The target is an inorganic pyrophosphatase domain-containing protein from Acetobacteraceae.

Target sequence: MLILLKAMPQHPLSCFHEPTEGQKRAGNYRKTKTEFGGLPITIENEAGSVRRGRDHGGKEWATTMTCHYGYIRGTVGADGDHYDVFIGPDEKSRRVWIIQTMAPPDFRKKDEEKAMLGFGSESEARASFLRHYDNPAFLGAIREMPFDTFKRQVMATRENGGKLRDPKPVRKCFIVLGREGPA

Starting minibinder sequence: VSDRYGFSRAEIERRLRRAGASPALVRRFFEAYPRAPAFSRRESRRLLRKFLRAHGLRLDDDDDDDRR

This is the structural model for those sequences.
């Protein structure tokens, strides 16, 4: 079976090109555009890419991305910017986890939301999120949202200023209508 | 190297200082975010804007929307 270079998880890994310093200053580097369940995604940090730096004391650090990170185009999230996402390996997942991050240094205030797409369980989504942070306190809360509910709400964020509504426990008739829709 | 797709440490320091941050405030930023920047230039700008606003300052210039 010829896989027409299924660009899903392998495309960014096989085509990774680190931008030059000049490209980074100008923002003139190529970003991978893809889709997840019909959501238009721009990947900014590919799975397998390595981030490096020095902390305040001069100690080197490195973090390998274990999943893709980027944003959903046409959306609004934190501070008027796009809605951020991590994308895991299960390209057919119908479950979304929304992570509420907390603001350093004391992690007492809510900061931003990030969506975990492409994961098969809450524990996988949580573990994957935490691998990308040097402090587990960044994770304040995690909640699940059905994919179709998330897709409708996130694509409406331009109209409501970047807020997703929790899937509230409403009368079952609303949930049933959402599942059965007109055929 | 810490600047894979994000602002480098040097670039973050320069932007903080241009916005009026003291050397002590710059140190506080890196103590709060020892691995900044983590993800992208887009997220790095958002992080700086939020940090400066929390300290009564404003990001000095947004003509660095990746056009400069």
């Amino acid at each position: 079976m010829l896989i027409l270079l299924k660009a899903m998880p392998q495309h960014p890994l096989s085509c990774f090109h680190e931008p030059t310093e000049g490209q980074k200053r100008a923002g003139n580097y190529r970003k991978t555009k893809t889709e997840f369940g019909g959501l238009p995604i721009t990947i900014e940090n590919e799975a397998g890419s390595v981030r490096r730096g020095r902390d305040h004391g001069g100690k080197e650090w490195a973090t390998t991305m274990t999943c893709h990170y980027g944003y959903i185009r046409g959306t609004v999230g934190a501070d008027g910017d796009h809605y951020d996402v991590f994308i895991g390996p299960d390209e057919k997942s119908r479950r979304v986890w929304i992570i509420q991050t907390m603001a350093p240094p004391d992690f007492r205030k809510k900061d931003e939301e990030k969506a975990m797409l492409g994961f098969g369980s809450e524990s996988e989504a949580r573990a994957s999120f935490l691998r990308h942070y040097d402090n587990p306190a960044f994770l304040g809360a995690i909640r699940e949202m059905p994919f179709d509910t998330f897709k409708r709400q996130v694509m409406a964020t331009r109209e409501n200023g970047g807020k997703l509504r929790d899937p509230k426990p409403v009368r079952k008739c609303f949930i049933v209508l959402g599942r059965e829709g007109p055929a | 190297v810490s600047d894979r797709y994000g602002f480098s440490r040097a670039e973050i320091e320069r932007r903080l200082r241009r916005a009026g941050a003291s050397p002590a405030l710059v140190r506080r930023f890196f103590e709060a975010y020892p691995r900044a920047p983590a993800f992208s230039r887009r997220e790095s700008r958002r992080l700086l804007r939020k940090f400066l606003r929390a300290h009564g300052l404003r990001l000095d210039d947004d003509d660095d929307d990746d056009r400069r």

All structures here are computed, and the effects on binding are predictions from them that no experiment has checked.

## Candidate 1

Q: What does A32Q, in the binder's second helix, do to the starting design?

A: It ranks lower, so the starting design remains the current lead. Gln32 rests against target Pro105, as Ala32 does. Elsewhere, binder Arg4 loses its salt bridge to target Glu18 and binder Arg41 lets go of target Lys24, which may explain the drop.

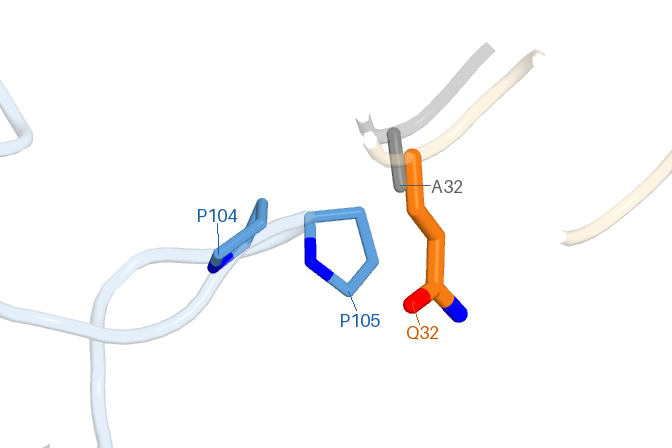
A32Q with target Pro104 and Pro105; close-ups show the old side chain in gray, the new one in orange and target residues in blue. Only one of the repeated predictions is pictured each time, with dashes for its possible hydrogen bonds; the discussion ignores those that don't recur across predictions.

## Candidate 2

Q: What if A32Q comes with P34E, A36Y and S40N in the following loop?

A: The combination ranks higher and becomes the current lead. Binder Tyr36 reaches target Pro104 and Phe138, nonpolar partners suited to its ring, where alanine has no lasting contact. Binder Asn40 keeps serine's hydrogen bond to target Glu44 and adds one to Asn45. Binder Glu34 lies against target His56, though near the like-charged Asp55, and Gln32 stays on target Pro105. The added packing and hydrogen bonding plausibly help, but no single edit can claim the gain.

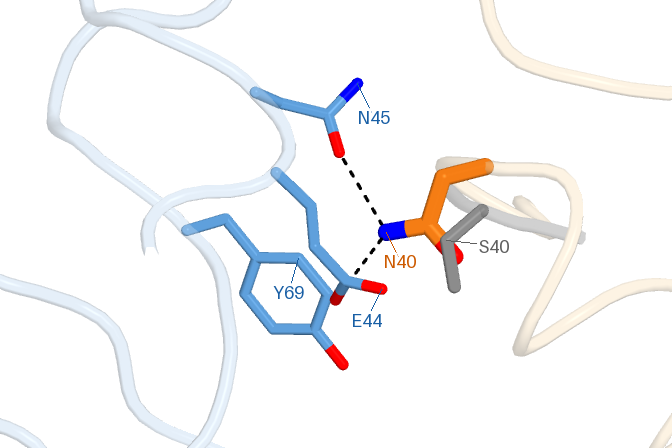
S40N with target Glu44, Asn45 and Tyr69.

## Candidate 3

Q: How does the binder respond to F39S, R41S, R49D and D65Y together?

A: It ranks far lower, with no reliable placement on the target. In the current lead, loop residue Phe39 nestles among target Arg51, Met65, Tyr69, Phe86, His132 and Tyr133, a pocket serine is too small to fill. R49D also turns a salt-bridge partner of target Asp79 into a like charge. Binder Arg41 and Asp65 only graze the target, so F39S and R49D are the likelier causes.

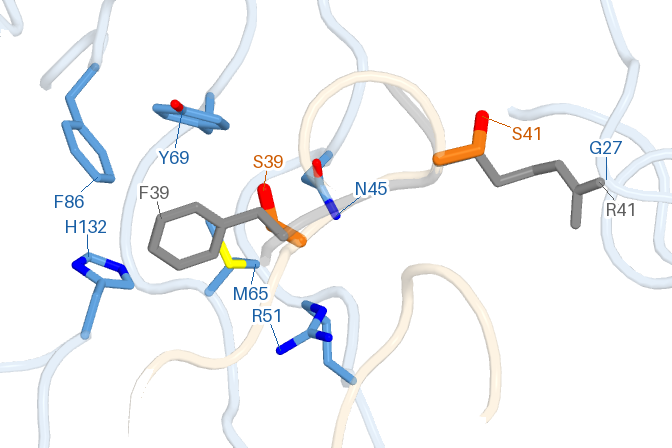
F39S and R41S overlaid on the earlier pose, with target residues including Gly27, Tyr69 and Phe86.

## Candidate 4

Q: What follows from K50E, a charge reversal in the binder's third helix?

A: The edit is predicted to destabilize the complex and is dropped. Binder Lys50 forms salt bridges with target Asp111 and Glu112, while glutamate merely brushes target Asp79. Binder Arg46 picks up Asp111 but gives up target Asp81 and Asp84. This acidic surface appears to favor a positive side chain.

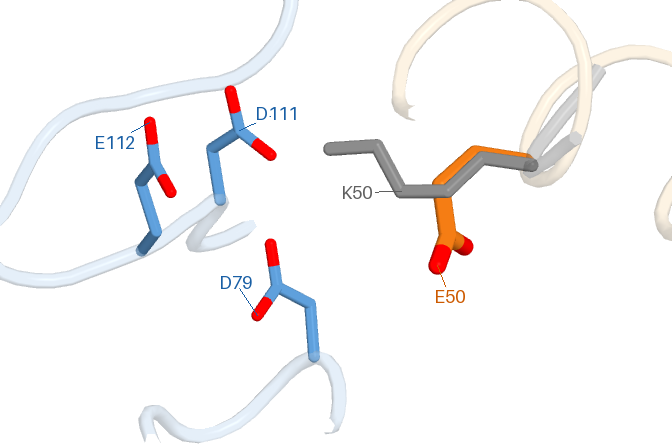
K50E with target Asp79, Asp111 and Glu112.

## Candidate 5

Q: What does A38P do in the binder's central loop?

A: It is predicted to be tolerated, ranking about level, and the current lead stands. Alanine and proline both make only glancing contact with target Arg51. The binder shifts, its Tyr36 gaining target Phe107, Asp134 and Asn135 while its Tyr33 leaves target Pro104 and its Pro37 leaves target Tyr133. Gains and losses may roughly cancel.

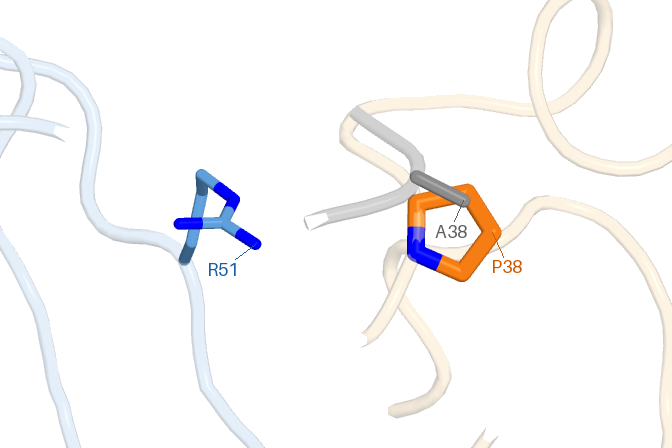
A38P with target Arg51.

## Candidate 6

Q: Further along that loop, what is the effect of N40A?

A: The candidate ranks far lower and is set aside. The amide of binder Asn40 hydrogen-bonds to target Glu44 and Asn45, which alanine's methyl group cannot do. The binder shifts, and its Phe39 loses a backbone hydrogen bond to target Asn45. A polar side chain at position 40 seems to hold the loop in place.

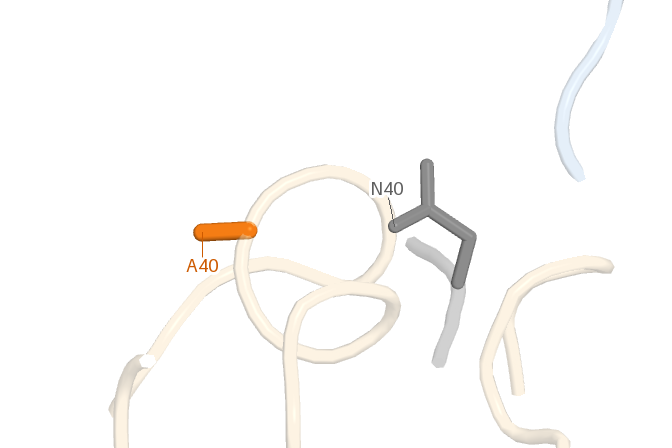
N40A, with the old binder overlaid on the new pose and no target residue near enough to draw.

## Candidate 7

Q: How does R42H, near the start of the binder's third helix, fare?

A: It is predicted to be highly damaging and is not kept. Binder Arg42 lies against target Tyr71 and forms salt bridges with Glu44, Asp81 and Asp84. Histidine hardly reaches this cluster, and the binder moves. Being shorter and mostly uncharged, it probably cannot tie these acids together.

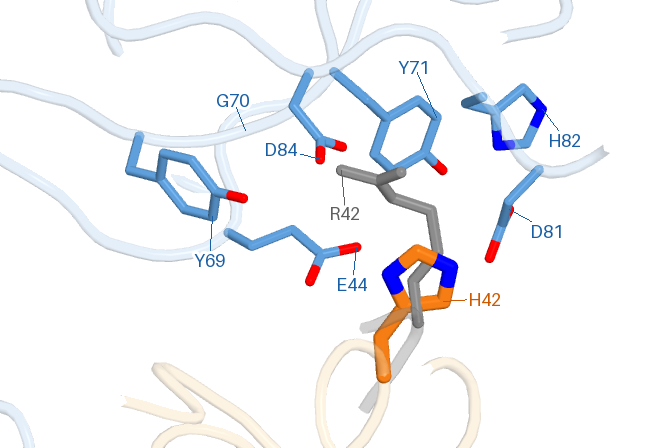
R42H with target residues including Glu44, Tyr71, Asp81 and Asp84.

## Candidate 8

Q: One helical turn later, what does R46D do?

A: The design falls far down the ranking and has no dependable docked structure. In the current lead, binder Arg46 pairs with target Asp81, Asp84 and Glu112, despite the nearby positive charge of target Lys114. Aspartate would remove those salt bridges and bring negative charge into an acidic patch, a likely reason for the loss.

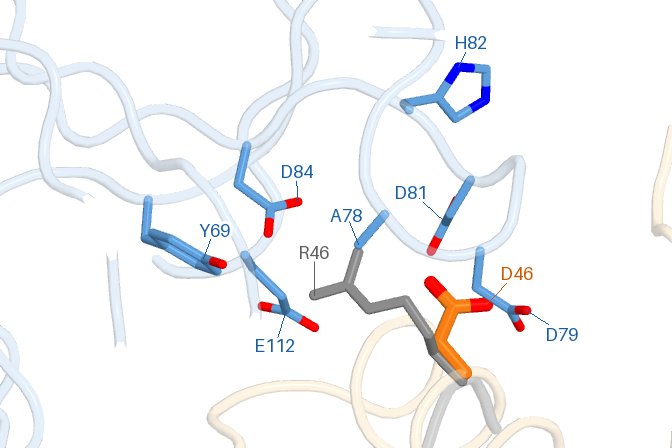
R46D overlaid on the earlier pose, with target residues including Asp81, Asp84 and Glu112.

## Candidate 9

Q: What comes of combining Y5Q, Y36E, N40S and S44G?

A: The set ranks far lower, and its position on the target is uncertain. It removes the rings of binder Tyr5, which contacts target Tyr29 and Ser49, and binder Tyr36, which contacts target Pro104 and Phe138. Position 40 reverts to serine, which in the starting design bonds to target Glu44 but not Asn45. Binder Ser44 has no lasting target contact, though glycine could loosen its helix. These effects cannot be separated.

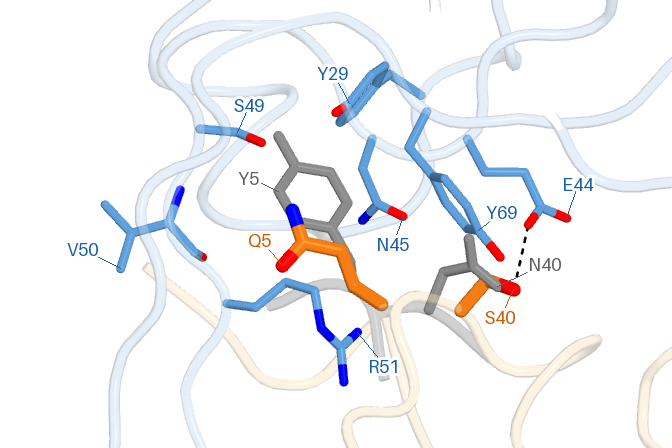
Y5Q and N40S with target residues including Tyr29, Glu44, Asn45 and Ser49.

## Candidate 10

Q: Where do R4P, Q32M, F39M and R42Y leave the design?

A: They rank far below the current lead, with no convincing binding arrangement. Tyrosine lacks the charge that binder Arg42 offers target Glu44, Asp81 and Asp84, and methionine, though hydrophobic, lacks the flat ring of binder Phe39. Either could matter more than altering the smaller contacts of binder Arg4 with target Lys24 and binder Gln32 with target Pro105.

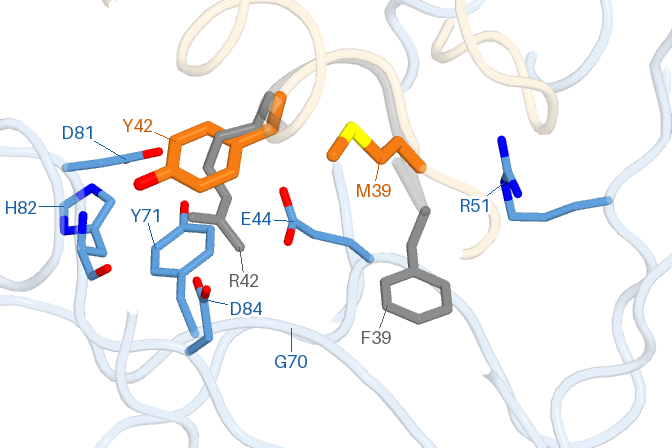
R42Y and F39M overlaid on the earlier pose, with target residues including Glu44, Arg51, Asp81 and Asp84.

## Candidate 11

Q: What about R9T, Q32S, F39E and R46D?

A: Together they are predicted to destabilize the complex greatly, leaving no trustworthy placement. R46D does this alone, so the other edits are hard to judge. F39E would put a charge in the target's largely aromatic pocket, probably a poor match. Binder Arg9 only skims target His56, and binder Gln32 touches just target Pro105.

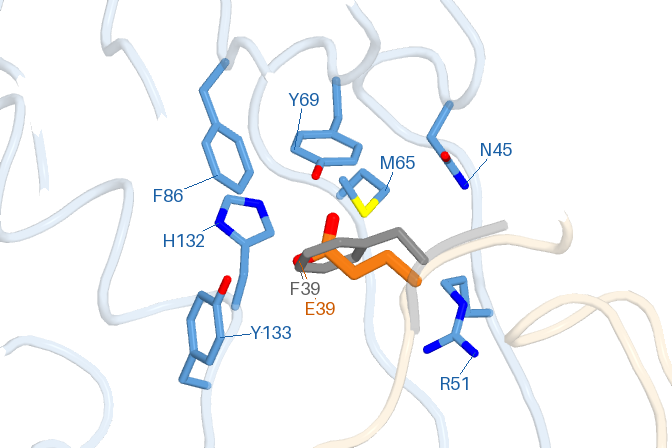
F39E overlaid on the earlier pose, with target residues including Met65, Tyr69, Phe86 and Tyr133.

## Candidate 12

Q: How does R49Y, in the binder's third helix, compare with the current lead?

A: It ranks about the same and is not carried forward. Binder Arg49 forms a salt bridge with target Asp79, which tyrosine scarcely contacts. That pairing appears dispensable, so not every salt bridge along this helix counts equally.

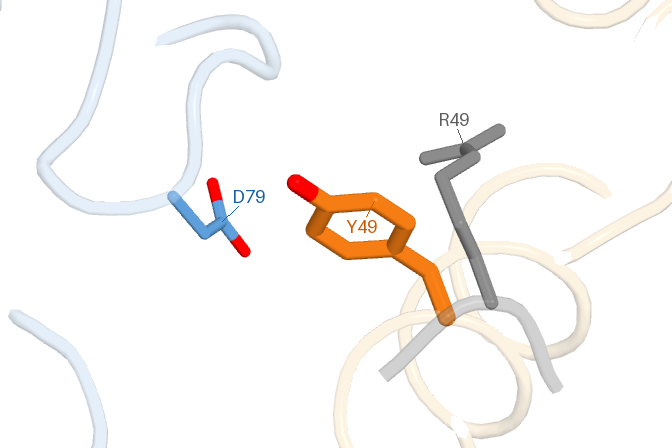
R49Y with target Asp79.

## Candidate 13

Q: What does R4S do in the binder's N-terminal loop?

A: It is predicted to be advantageous, and this candidate becomes the current lead. Binder Arg4 sits against target Lys24, positive beside positive. Ser4 instead makes backbone-to-backbone hydrogen bonds with target Arg25 and Arg52, and its side chain bonds to the Arg52 backbone. Binder Asp3 gains contact with target Trp61, and binder Tyr5 with target Arg51, although binder Lys50 loses its bridge to target Glu112. A small, neutral side chain probably relieves repulsion and lets the loop settle closer.

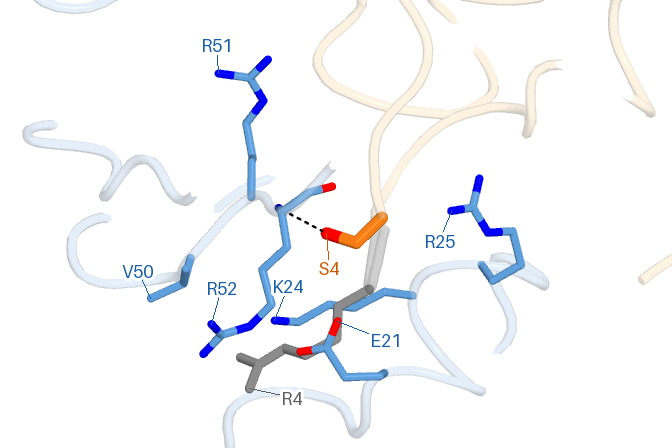
R4S with target residues including Lys24, Arg25 and Arg52.

## Candidate 14

Q: What happens with G6D, Y36V, F39N and R41Y?

A: This group ranks far lower and cannot be placed reliably on the target. In the current lead, binder Gly6 and Arg41 both hydrogen-bond to target Arg25, and both are replaced. Valine lacks the reach and hydroxyl with which binder Tyr36 now bonds to target Glu112, and asparagine is a small, polar substitute for binder Phe39. Any of these may contribute.

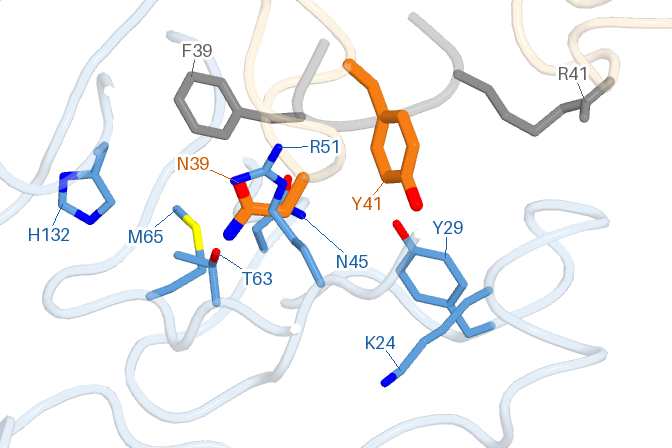
F39N and R41Y overlaid on the earlier pose, with target residues including Lys24, Arg51, Met65 and His132.

## Candidate 15

Q: How do S4W, G6Q, N40F and R53Y affect the design?

A: They are predicted to be very damaging, and the binder docks differently. Binder Trp4 lies against target Phe16, Pro19, Lys24 and Tyr29, but serine's hydrogen bonds are gone, as is the one from binder Gly6 to target Arg25. Binder Phe40 makes no lasting contact, echoing N40A. Nor does binder Tyr53, though the arginine it replaces only grazes target Asp79. The new packing apparently cannot repay the lost hydrogen bonds.

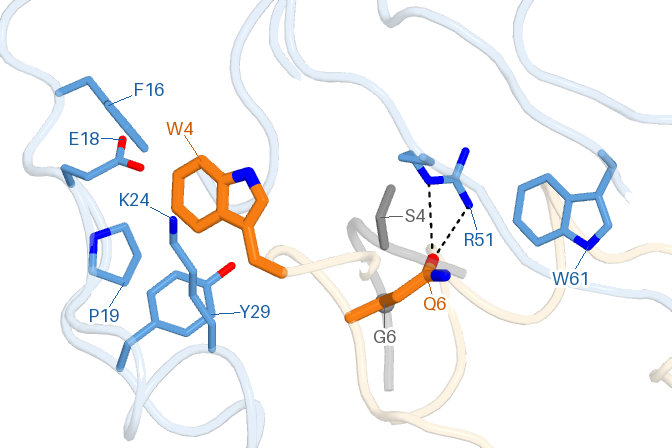
S4W and G6Q, with the old binder overlaid on the new pose and target residues including Phe16, Pro19, Lys24 and Tyr29.

## The resulting design

Candidate 13 is the best overall, carrying R4S, A32Q, P34E, A36Y and S40N. It ranks far higher than the starting design, and its interface is predicted with confidence.

Final sequence: VSDSYGFSRAEIERRLRRAGASPALVRRFFEQYERYPAFNRRESRRLLRKFLRAHGLRLDDDDDDDRR

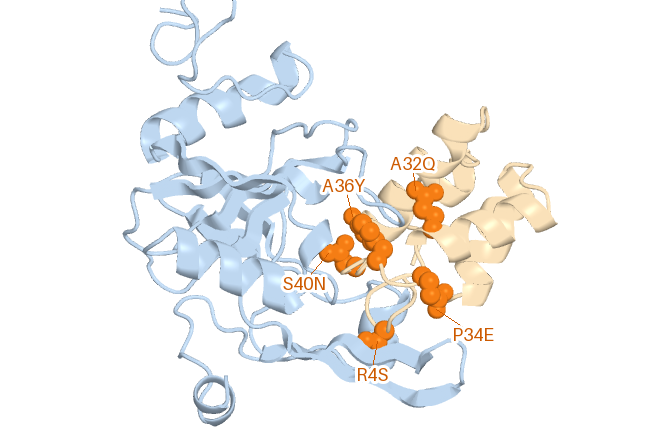
The whole final complex, with the target in pale blue, the binder in pale orange and side chains that differ from the start as orange spheres.

## What this target wants

The predictions favor long, positive side chains on the binder's third helix: Arg42 for target Glu44, Asp81 and Asp84, Arg46 for target Asp81, Asp84 and Glu112, and Lys50 for target Asp111. Binder position 49 also tolerates tyrosine.

In the central loop, they favor a hydrogen-bonding side chain at 40, with asparagine reaching both target Glu44 and Asn45. Binder Phe39 in the aromatic pocket and Tyr36 against target Pro104 and Phe138 look worth keeping, though neither position is edited alone. At the N-terminus, a small, polar Ser4 suits the target backbone at Arg25 and Arg52.

The models argue against acidic residues at binder positions 46 and 50, histidine at 42, nonpolar side chains at 40, and a positive charge at 4 beside target Lys24.